The surface this nanobody covered on tRNA-acetylating toxin 1 from Salmonella typhimurium centred on a helix with both hydrophobic and acidic side chains, and extended to a strand near the C-terminus. All structures and binding effects here came from computation, not measurement.

Target: MGRVTAPEPLSAFHQVAEFVSGEAVLDDWLKQKGLKNQALGAARTFVVCKKDTKQVAGFYSLATGSVNHTEATGNLRRNMPDPIPVIILARLAVDLSFHGKGLGADLLHDAVLRCYRVAENIGVRAIMVHALTEEAKNFYIHHGFKSSQTQQRTLFLRLPQ

Starting nanobody: EVQLVESGGGLVQPGGSLTLSCAASGSNFIIFYDAWYRQAPGKKRELVAGIFGTKIIYYMDSVKGRFTISRDNAKNSVYLQMNSLRAEDTAVYYCAAFVIPEDGGGSLTLYWGQGTLVTVSS

The predicted pose of the binder on its target:
Amino acid sequence: MGRVTAPEPLSAFHQVAEFVSGEAVLDDWLKQKGLKNQALGAARTFVVCKKDTKQVAGFYSLATGSVNHTEATGNLRRNMPDPIPVIILARLAVDLSFHGKGLGADLLHDAVLRCYRVAENIGVRAIMVHALTEEAKNFYIHHGFKSSQTQQRTLFLRLPQ
Amino acid sequence: EVQLVESGGGLVQPGGSLTLSCAASGSNFIIFYDAWYRQAPGKKRELVAGIFGTKIIYYMDSVKGRFTISRDNAKNSVYLQMNSLRAEDTAVYYCAAFVIPEDGGGSLTLYWGQGTLVTVSS
Repeated sequence: MGRVTAPEPLSAFHQVAEFVSGEAVLDDWLKQKGLKNQALGAARTFVVCKKDTKQVAGFYSLATGSVNHTEATGNLRRNMPDPIPVIILARLAVDLSFHGKGLGADLLHDAVLRCYRVAENIGVRAIMVHALTEEAKNFYIHHGFKSSQTQQRTLFLRLPQ
Repeated sequence: EVQLVESGGGLVQPGGSLTLSCAASGSNFIIFYDAWYRQAPGKKRELVAGIFGTKIIYYMDSVKGRFTISRDNAKNSVYLQMNSLRAEDTAVYYCAAFVIPEDGGGSLTLYWGQGTLVTVSS
């Protein structure tokens, strides 16, 4: 809430060295790959920082992608081309010091709104996420995502038409 | 299905105030977030303010400091308090809700109210 900055694009001015989310794969990606992918246009990473600092407290990454009809639920694939255009919420993580404060939900909310704005201007059917753990899966289900029938840790949220 | 019903529009003098209300009704739904949009004649619809639960997430620059969005979760209602109104605030104001059906899951659906006219004129 008032403990973090508004979401902003990851830049070289952000301090990532002390970021610890509880999932080393996500921590390492932020520290080792985040800026490189930002510069290459391979992903768009957004961060929130501890208030009045550049120390990253949480982040998420977006990329484009597609989903084959065989991997989609009926509502997702109905009247859509194969493959189905999606935005991938590739990563979402919160520093351990900010767990239990609703920051994960705030980041997800920002991601969904940003994806909706993209979908207003280009053909995108849904947000897709791959949950690394069952705990992450439950978080996305709690926020209205639905798991794939074929890939139990792949989840979708269809965007407004 | 979700229905949004707006109220509170009207004619007001510059510098005056109005409160817009939007009540959401329906079954088997969760509101992901609420927003107010407006559309002046000949203009594109624009986002005015948005709220997630009770957390304010957005105001357009021209209304910041003058408008306040709020939400009463118990009544499934969202409000827009408009103070220090100006002629350029004249528009049809629309309530919008981004909704996830509880029984459907996996879909974010956008619902619109009918719009309520706000006229700011001497």

Numbering is sequential along each chain, with no antibody scheme. Each round mutated the best binder so far, called the parent.

## Round 1: F98L

The F98L variant showed poorer predicted binding and was dropped. In CDR3, F98 had rested against target Y116 and P160. Leucine reached only Y116, and binder L110 also lost P160, so the smaller side chain may have left this patch less well covered in this parent.

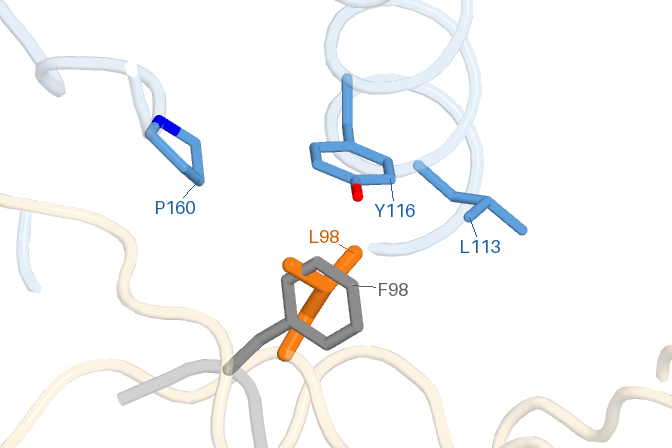
F98L near target L113, Y116 and P160, with the old side chain gray, the new one orange and target residues blue. Throughout, dashed lines are the polar contacts of just the one model drawn; the text counts only contacts that most of the models share.

## Round 2: G104E, S107Y

Due to G104E and S107Y, the modelled interaction was undermined, and the parent stayed. In CDR3, E104 gained a backbone hydrogen bond to target K146, while Y107 replaced serine's hydrogen bond to target R158 with packing. Binder K55 also lost its salt bridge to target D106. The lost polar contacts may have outweighed the gains.

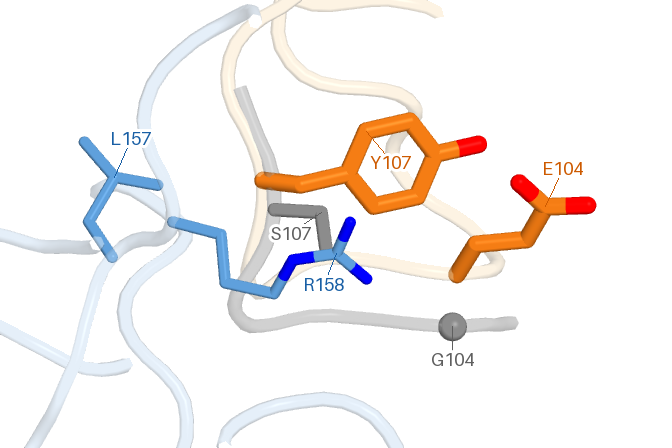
S107Y and G104E with target L157 and R158.

## Round 3: F98L, T109Y

In the F98L/T109Y variant, predicted recognition of the target was intact but no better, so the parent stayed. L98 again missed target P160, and Y109 only grazed target R158 and P160. Binder F32 and I57 picked up target H143 and L113, respectively, which perhaps compensated.

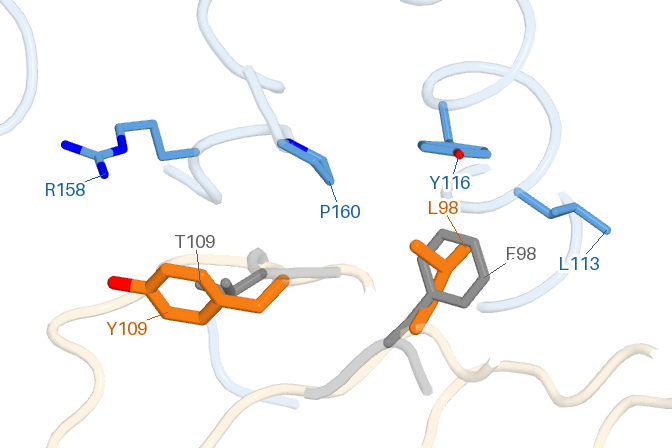
F98L and T109Y with target L113, Y116, R158 and P160.

## Round 4: Y33I, G106I

Carrying Y33I and G106I, the binder was predicted to be far weaker than the parent and was dropped. Y33 in CDR1 had touched target L113, and G106 in CDR3 had made backbone-to-backbone hydrogen bonds with target G144 and R158. The variant could not be placed reliably. Such a close backbone approach may leave no room for a side chain, though neither mutation was tested alone.

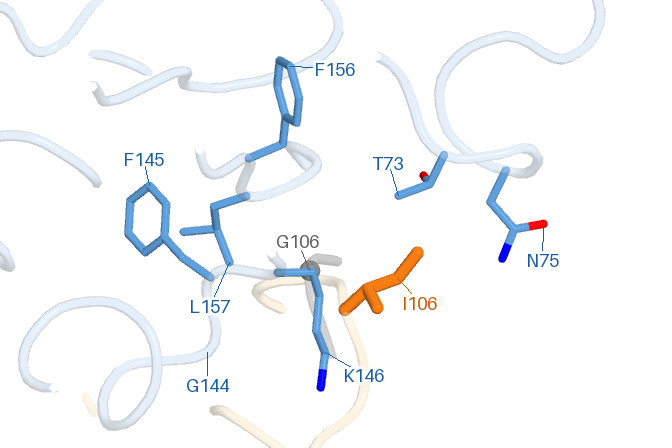
G106I with target residues including N75, G144, K146 and L157.

## Round 5: I30G, F52L

Together, I30G and F52L greatly improved predicted affinity, and this became the parent. Binder position 30 had no stable contact before or after. In CDR2, L52 kept phenylalanine's contact with target H109 and added D110. Nearby, binder I56 reached target P7, and binder Y58 hydrogen-bonded to target D110 and leaned on L113, although CDR3 lost some packing at target L157 and P160. CDR2 may have settled more snugly against the helix, but the credit belongs to the pair.

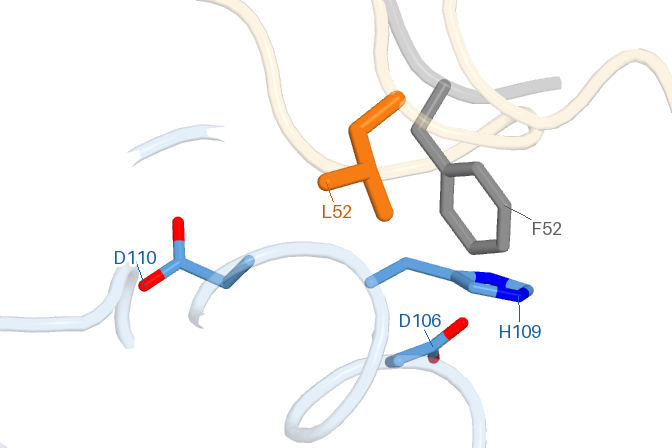
F52L with target D106, H109 and D110, the old binder overlaid on the new pose.

## Round 6: F32N, L52S

Applied to the parent, F32N and L52S strongly disfavored predicted binding and were discarded. F32 in CDR1 had covered target H109 and V112. Both new side chains hydrogen-bonded to H109, and S52 also to target D106, but N32 lost V112 and binder Y58 lost its hold on the helix. Small polar groups pay to shed water, so their bonds probably could not replace the hydrophobic packing.

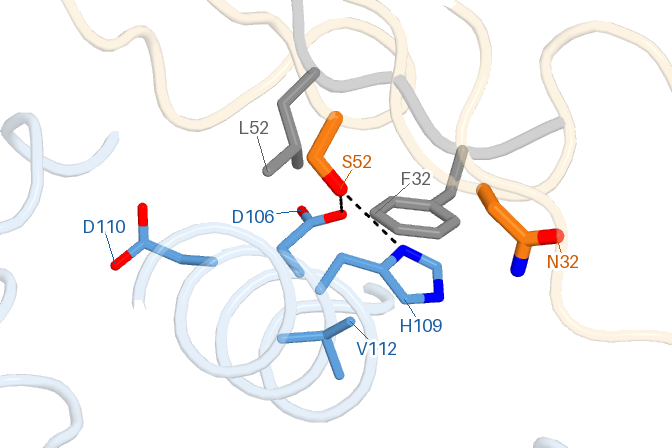
L52S and F32N with target D106, H109, D110 and V112.

## Round 7: L52R, I57P, I100F

The L52R/I57P/I100F variant showed poorer computed binding and was not kept. R52 formed a salt bridge with target D106, while F100 in CDR3 traded target V112 and L157 for H143. Position 57 made no lasting contact either way, yet its binder neighbours I56 and Y58 lost theirs. Proline may have distorted CDR2, although the three effects cannot be separated.

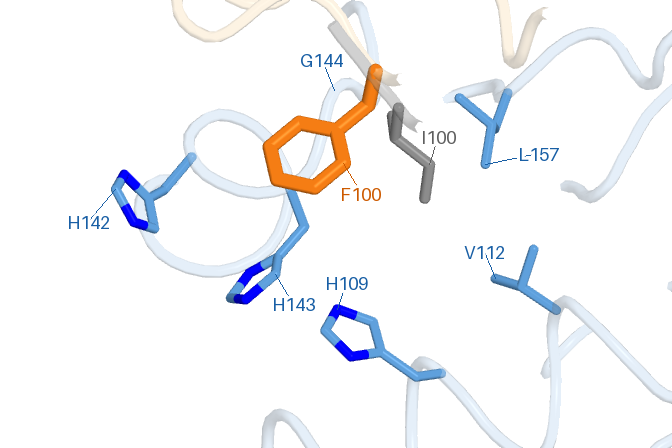
I100F with target H109, V112, H142, H143, G144 and L157.

## Round 8: G105W, S107K, L108G

Due to G105W, S107K and L108G, the predicted interaction was severely undermined, with no dependable pose, and the parent stayed. Binder L108 had nestled against target V112, Y116 and P160 while pairing its backbone with R158. Glycine removed that side chain, lysine put a positive charge where serine had met R158, and tryptophan added bulk where glycine had skimmed target K146. Any of these could have contributed.

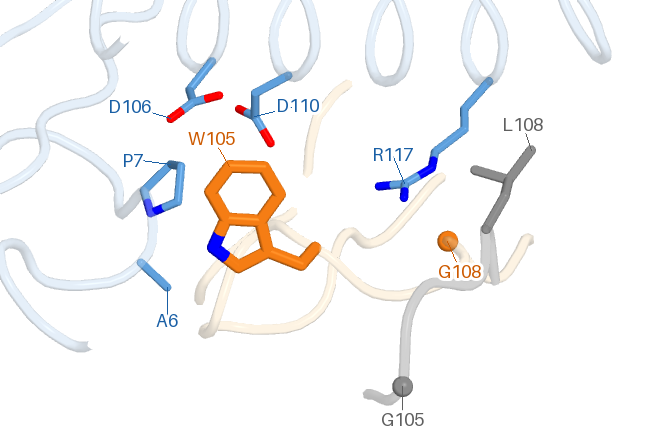
L108G and G105W with target A6, P7, D106, D110 and R117, the old binder overlaid on the new pose.

## Round 9: G106D

In the G106D variant, modelled recognition was far poorer, and the mutation was dropped. G106 had paired its backbone with target R158, and the variant had no convincing placement. Aspartate might seem suited to a neighbouring arginine, but glycine's small size or backbone freedom apparently mattered more.

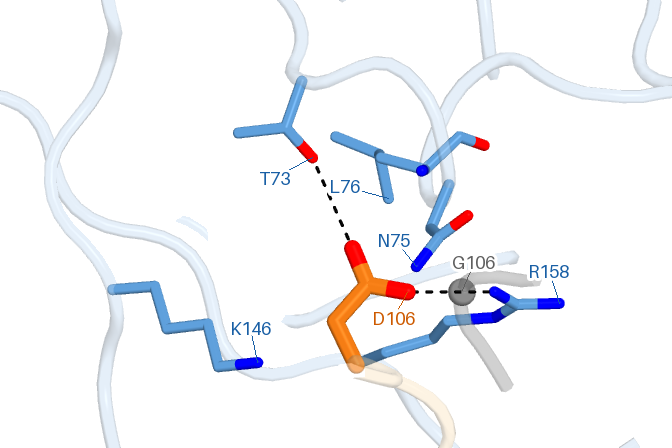
G106D with target T73, N75, L76, K146 and R158, the old binder overlaid on the new pose.

## Round 10: I56W, G105D, S107D

Carrying I56W, G105D and S107D, the binder was predicted to be stronger than the parent and replaced it. Where I56 had touched only target P7, tryptophan spread across V4, A6, P7, V48, L103 and D106 and hydrogen-bonded to the backbone of T5. In CDR3, D105 and D107 made new salt bridges with target K146 and R158, respectively. A broad ring suits a mostly nonpolar patch, and acids suit basic neighbours, so both changes in chemistry plausibly helped.

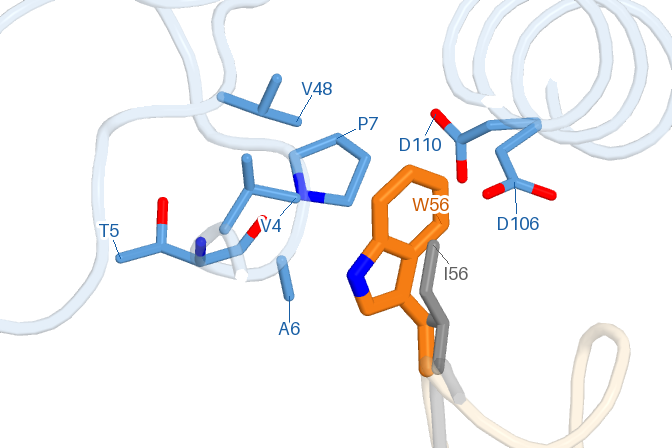
I56W with target V4, T5, A6, P7, V48, D106 and D110.

## Round 11: Y58N, F98L, I100F

Y58N, F98L and I100F left predicted affinity about as it was and were not kept. Y58 had only brushed target R117 here, and N58 made no stable contact. L98 kept target Y116 but lost L113, while F100 gave up target G144 and added target L108, H109 and H143. Extra packing by one side chain may have balanced the loss at another.

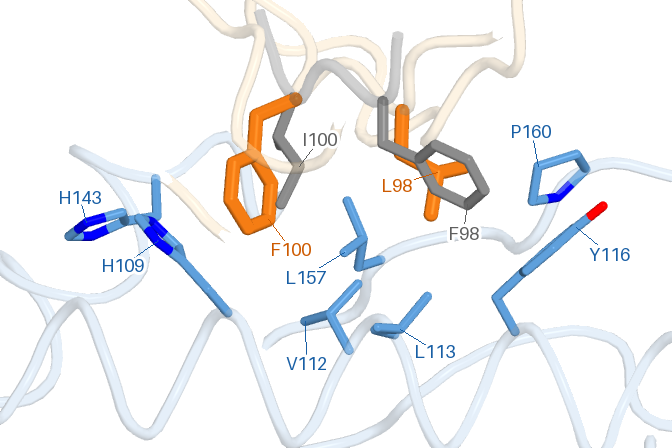
I100F and F98L with target residues including H109, V112, Y116 and H143.

## Round 12: Y33L, L52R

Applied to the parent, Y33L and L52R were roughly binding-neutral in the model, so the parent stayed. L33 met target L113 as tyrosine had. R52 gained a salt bridge to target D110 but lost leucine's packing against H109, possibly an even trade.

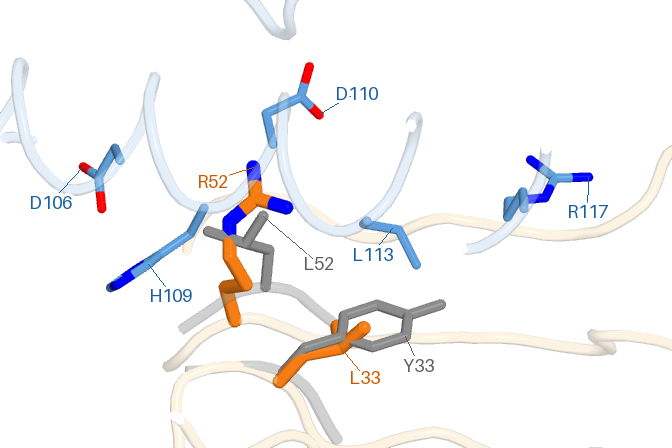
L52R and Y33L with target D106, H109, D110, L113 and R117.

## Round 13: L52Q, D107E, L108W

The L52Q/D107E/L108W variant showed far poorer predicted binding and was discarded. No trustworthy pose remained to compare with L52's packing on the helix or D107's salt bridge to target R158. Tryptophan may have been too large for leucine's place among target V112, Y116 and P160, but the other mutations could share the blame.

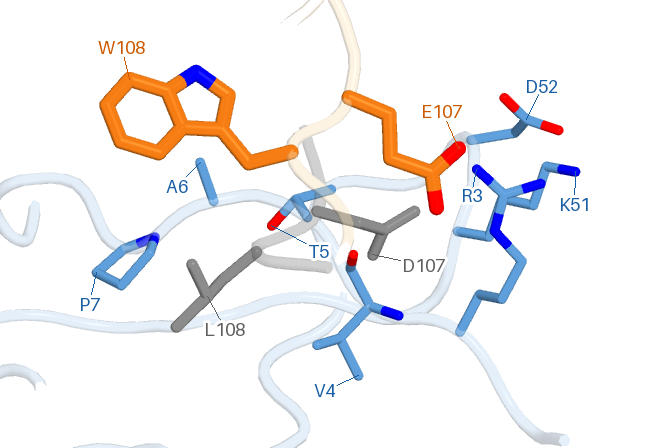
L108W and D107E with target R3 to P7, K51 and D52, the old binder overlaid on the new pose.

## Round 14: F98L, E102L

With F98L and E102L, the computed interaction was essentially undisturbed, and the parent stayed. This time L98 retained both target L113 and Y116. L102 exchanged glutamate's hydrogen bond and packing at target H142 for a backbone hydrogen bond to target K146, suggesting that the H142 contact was dispensable.

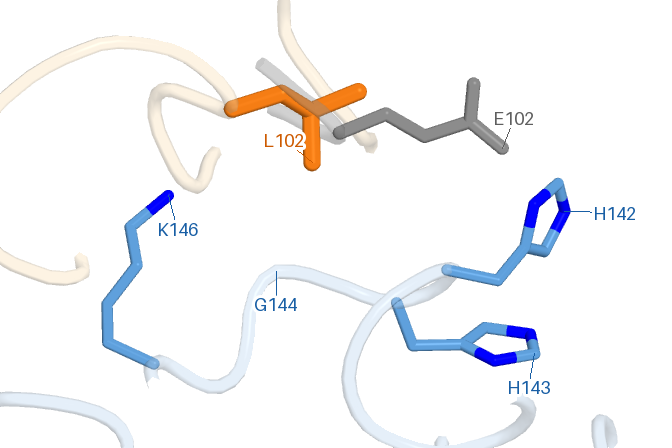
E102L with target H142, H143, G144 and K146.

## Round 15: Y33M

In the Y33M variant, predicted recognition was slightly better, making it the parent. Methionine kept tyrosine's contact with target L113, while binder Y58 regained L113 and framework L47 reached target R117. A slimmer, flexible side chain may have let these neighbours approach.

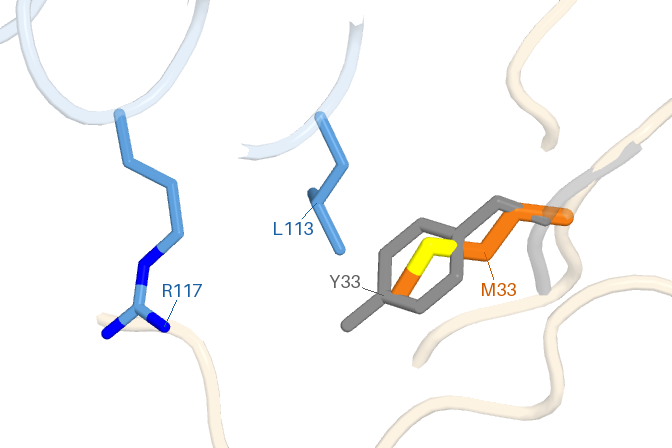
Y33M with target L113 and R117.

## Round 16: Y58N, E102S, G106F

Carrying Y58N, E102S and G106F, the binder was expected to be far weaker than the parent and was dropped. The old residues had hydrogen-bonded to target D110, H142 and R158, respectively, and the variant had no credible pose. G106F was the likeliest cause, since positions 58 and 102 had tolerated changes earlier and 106 had not.

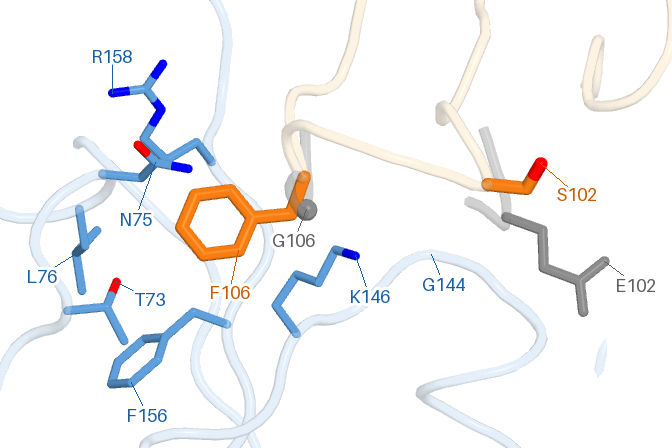
G106F and E102S with target residues including N75, G144, K146 and R158.

## Round 17: L108I

L108I sharply weakened predicted affinity and was not kept. Leucine had contacted target V112, Y116, L157 and P160 while bonding to the R158 backbone, whereas the variant could not be positioned with confidence. Isoleucine is similarly hydrophobic but branches closer to the backbone, which may have spoiled the fit or the strand pairing.

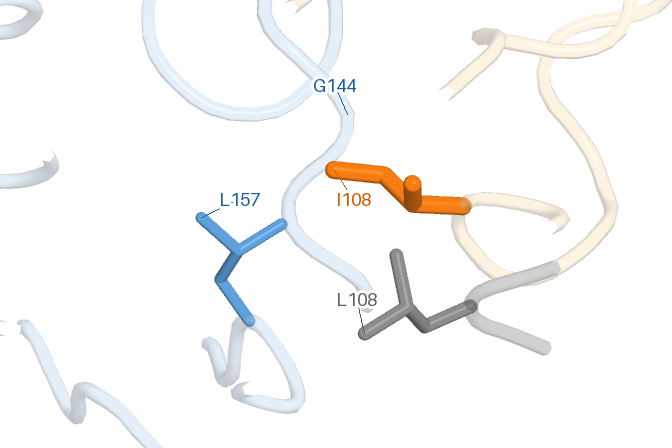
L108I with target G144 and L157, the old binder overlaid on the new pose.

## What the predictions favor

The best design came from round 15 and carried I30G, Y33M, F52L, I56W, G105D and S107D. It had a confidently modelled interface and far better predicted binding than the start.

Final nanobody: EVQLVESGGGLVQPGGSLTLSCAASGSNFGIFMDAWYRQAPGKKRELVAGILGTKWIYYMDSVKGRFTISRDNAKNSVYLQMNSLRAEDTAVYYCAAFVIPEDGDGDLTLYWGQGTLVTVSS

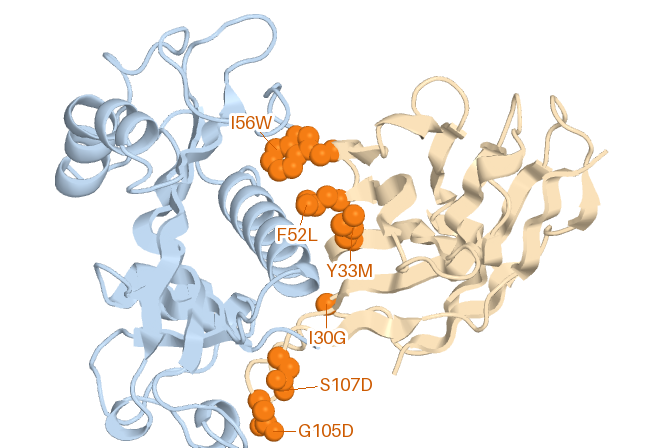
The final complex, with the target pale blue, the binder pale orange and side chains that differ from the start as orange spheres.

Along the target's helix, the predictions favor hydrophobic cover from binder F32, M33, L52, F98 and I100, with tryptophan at 56 spanning the patch around target P7. Binder positions 33, 52, 98 and 100 allowed some substitution, depending on the accompanying mutations, but small polar residues at 32 and 52 together fared badly. Near target K146 and R158, the predictions favor aspartates at binder 105 and 107, though these were tested only alongside W56.

Above all, they favor keeping binder G106 and L108, which pair with the backbone of target R158. Avoid adding a side chain at 106 or reshaping the one at 108, since every variant that did so was predicted to bind far worse.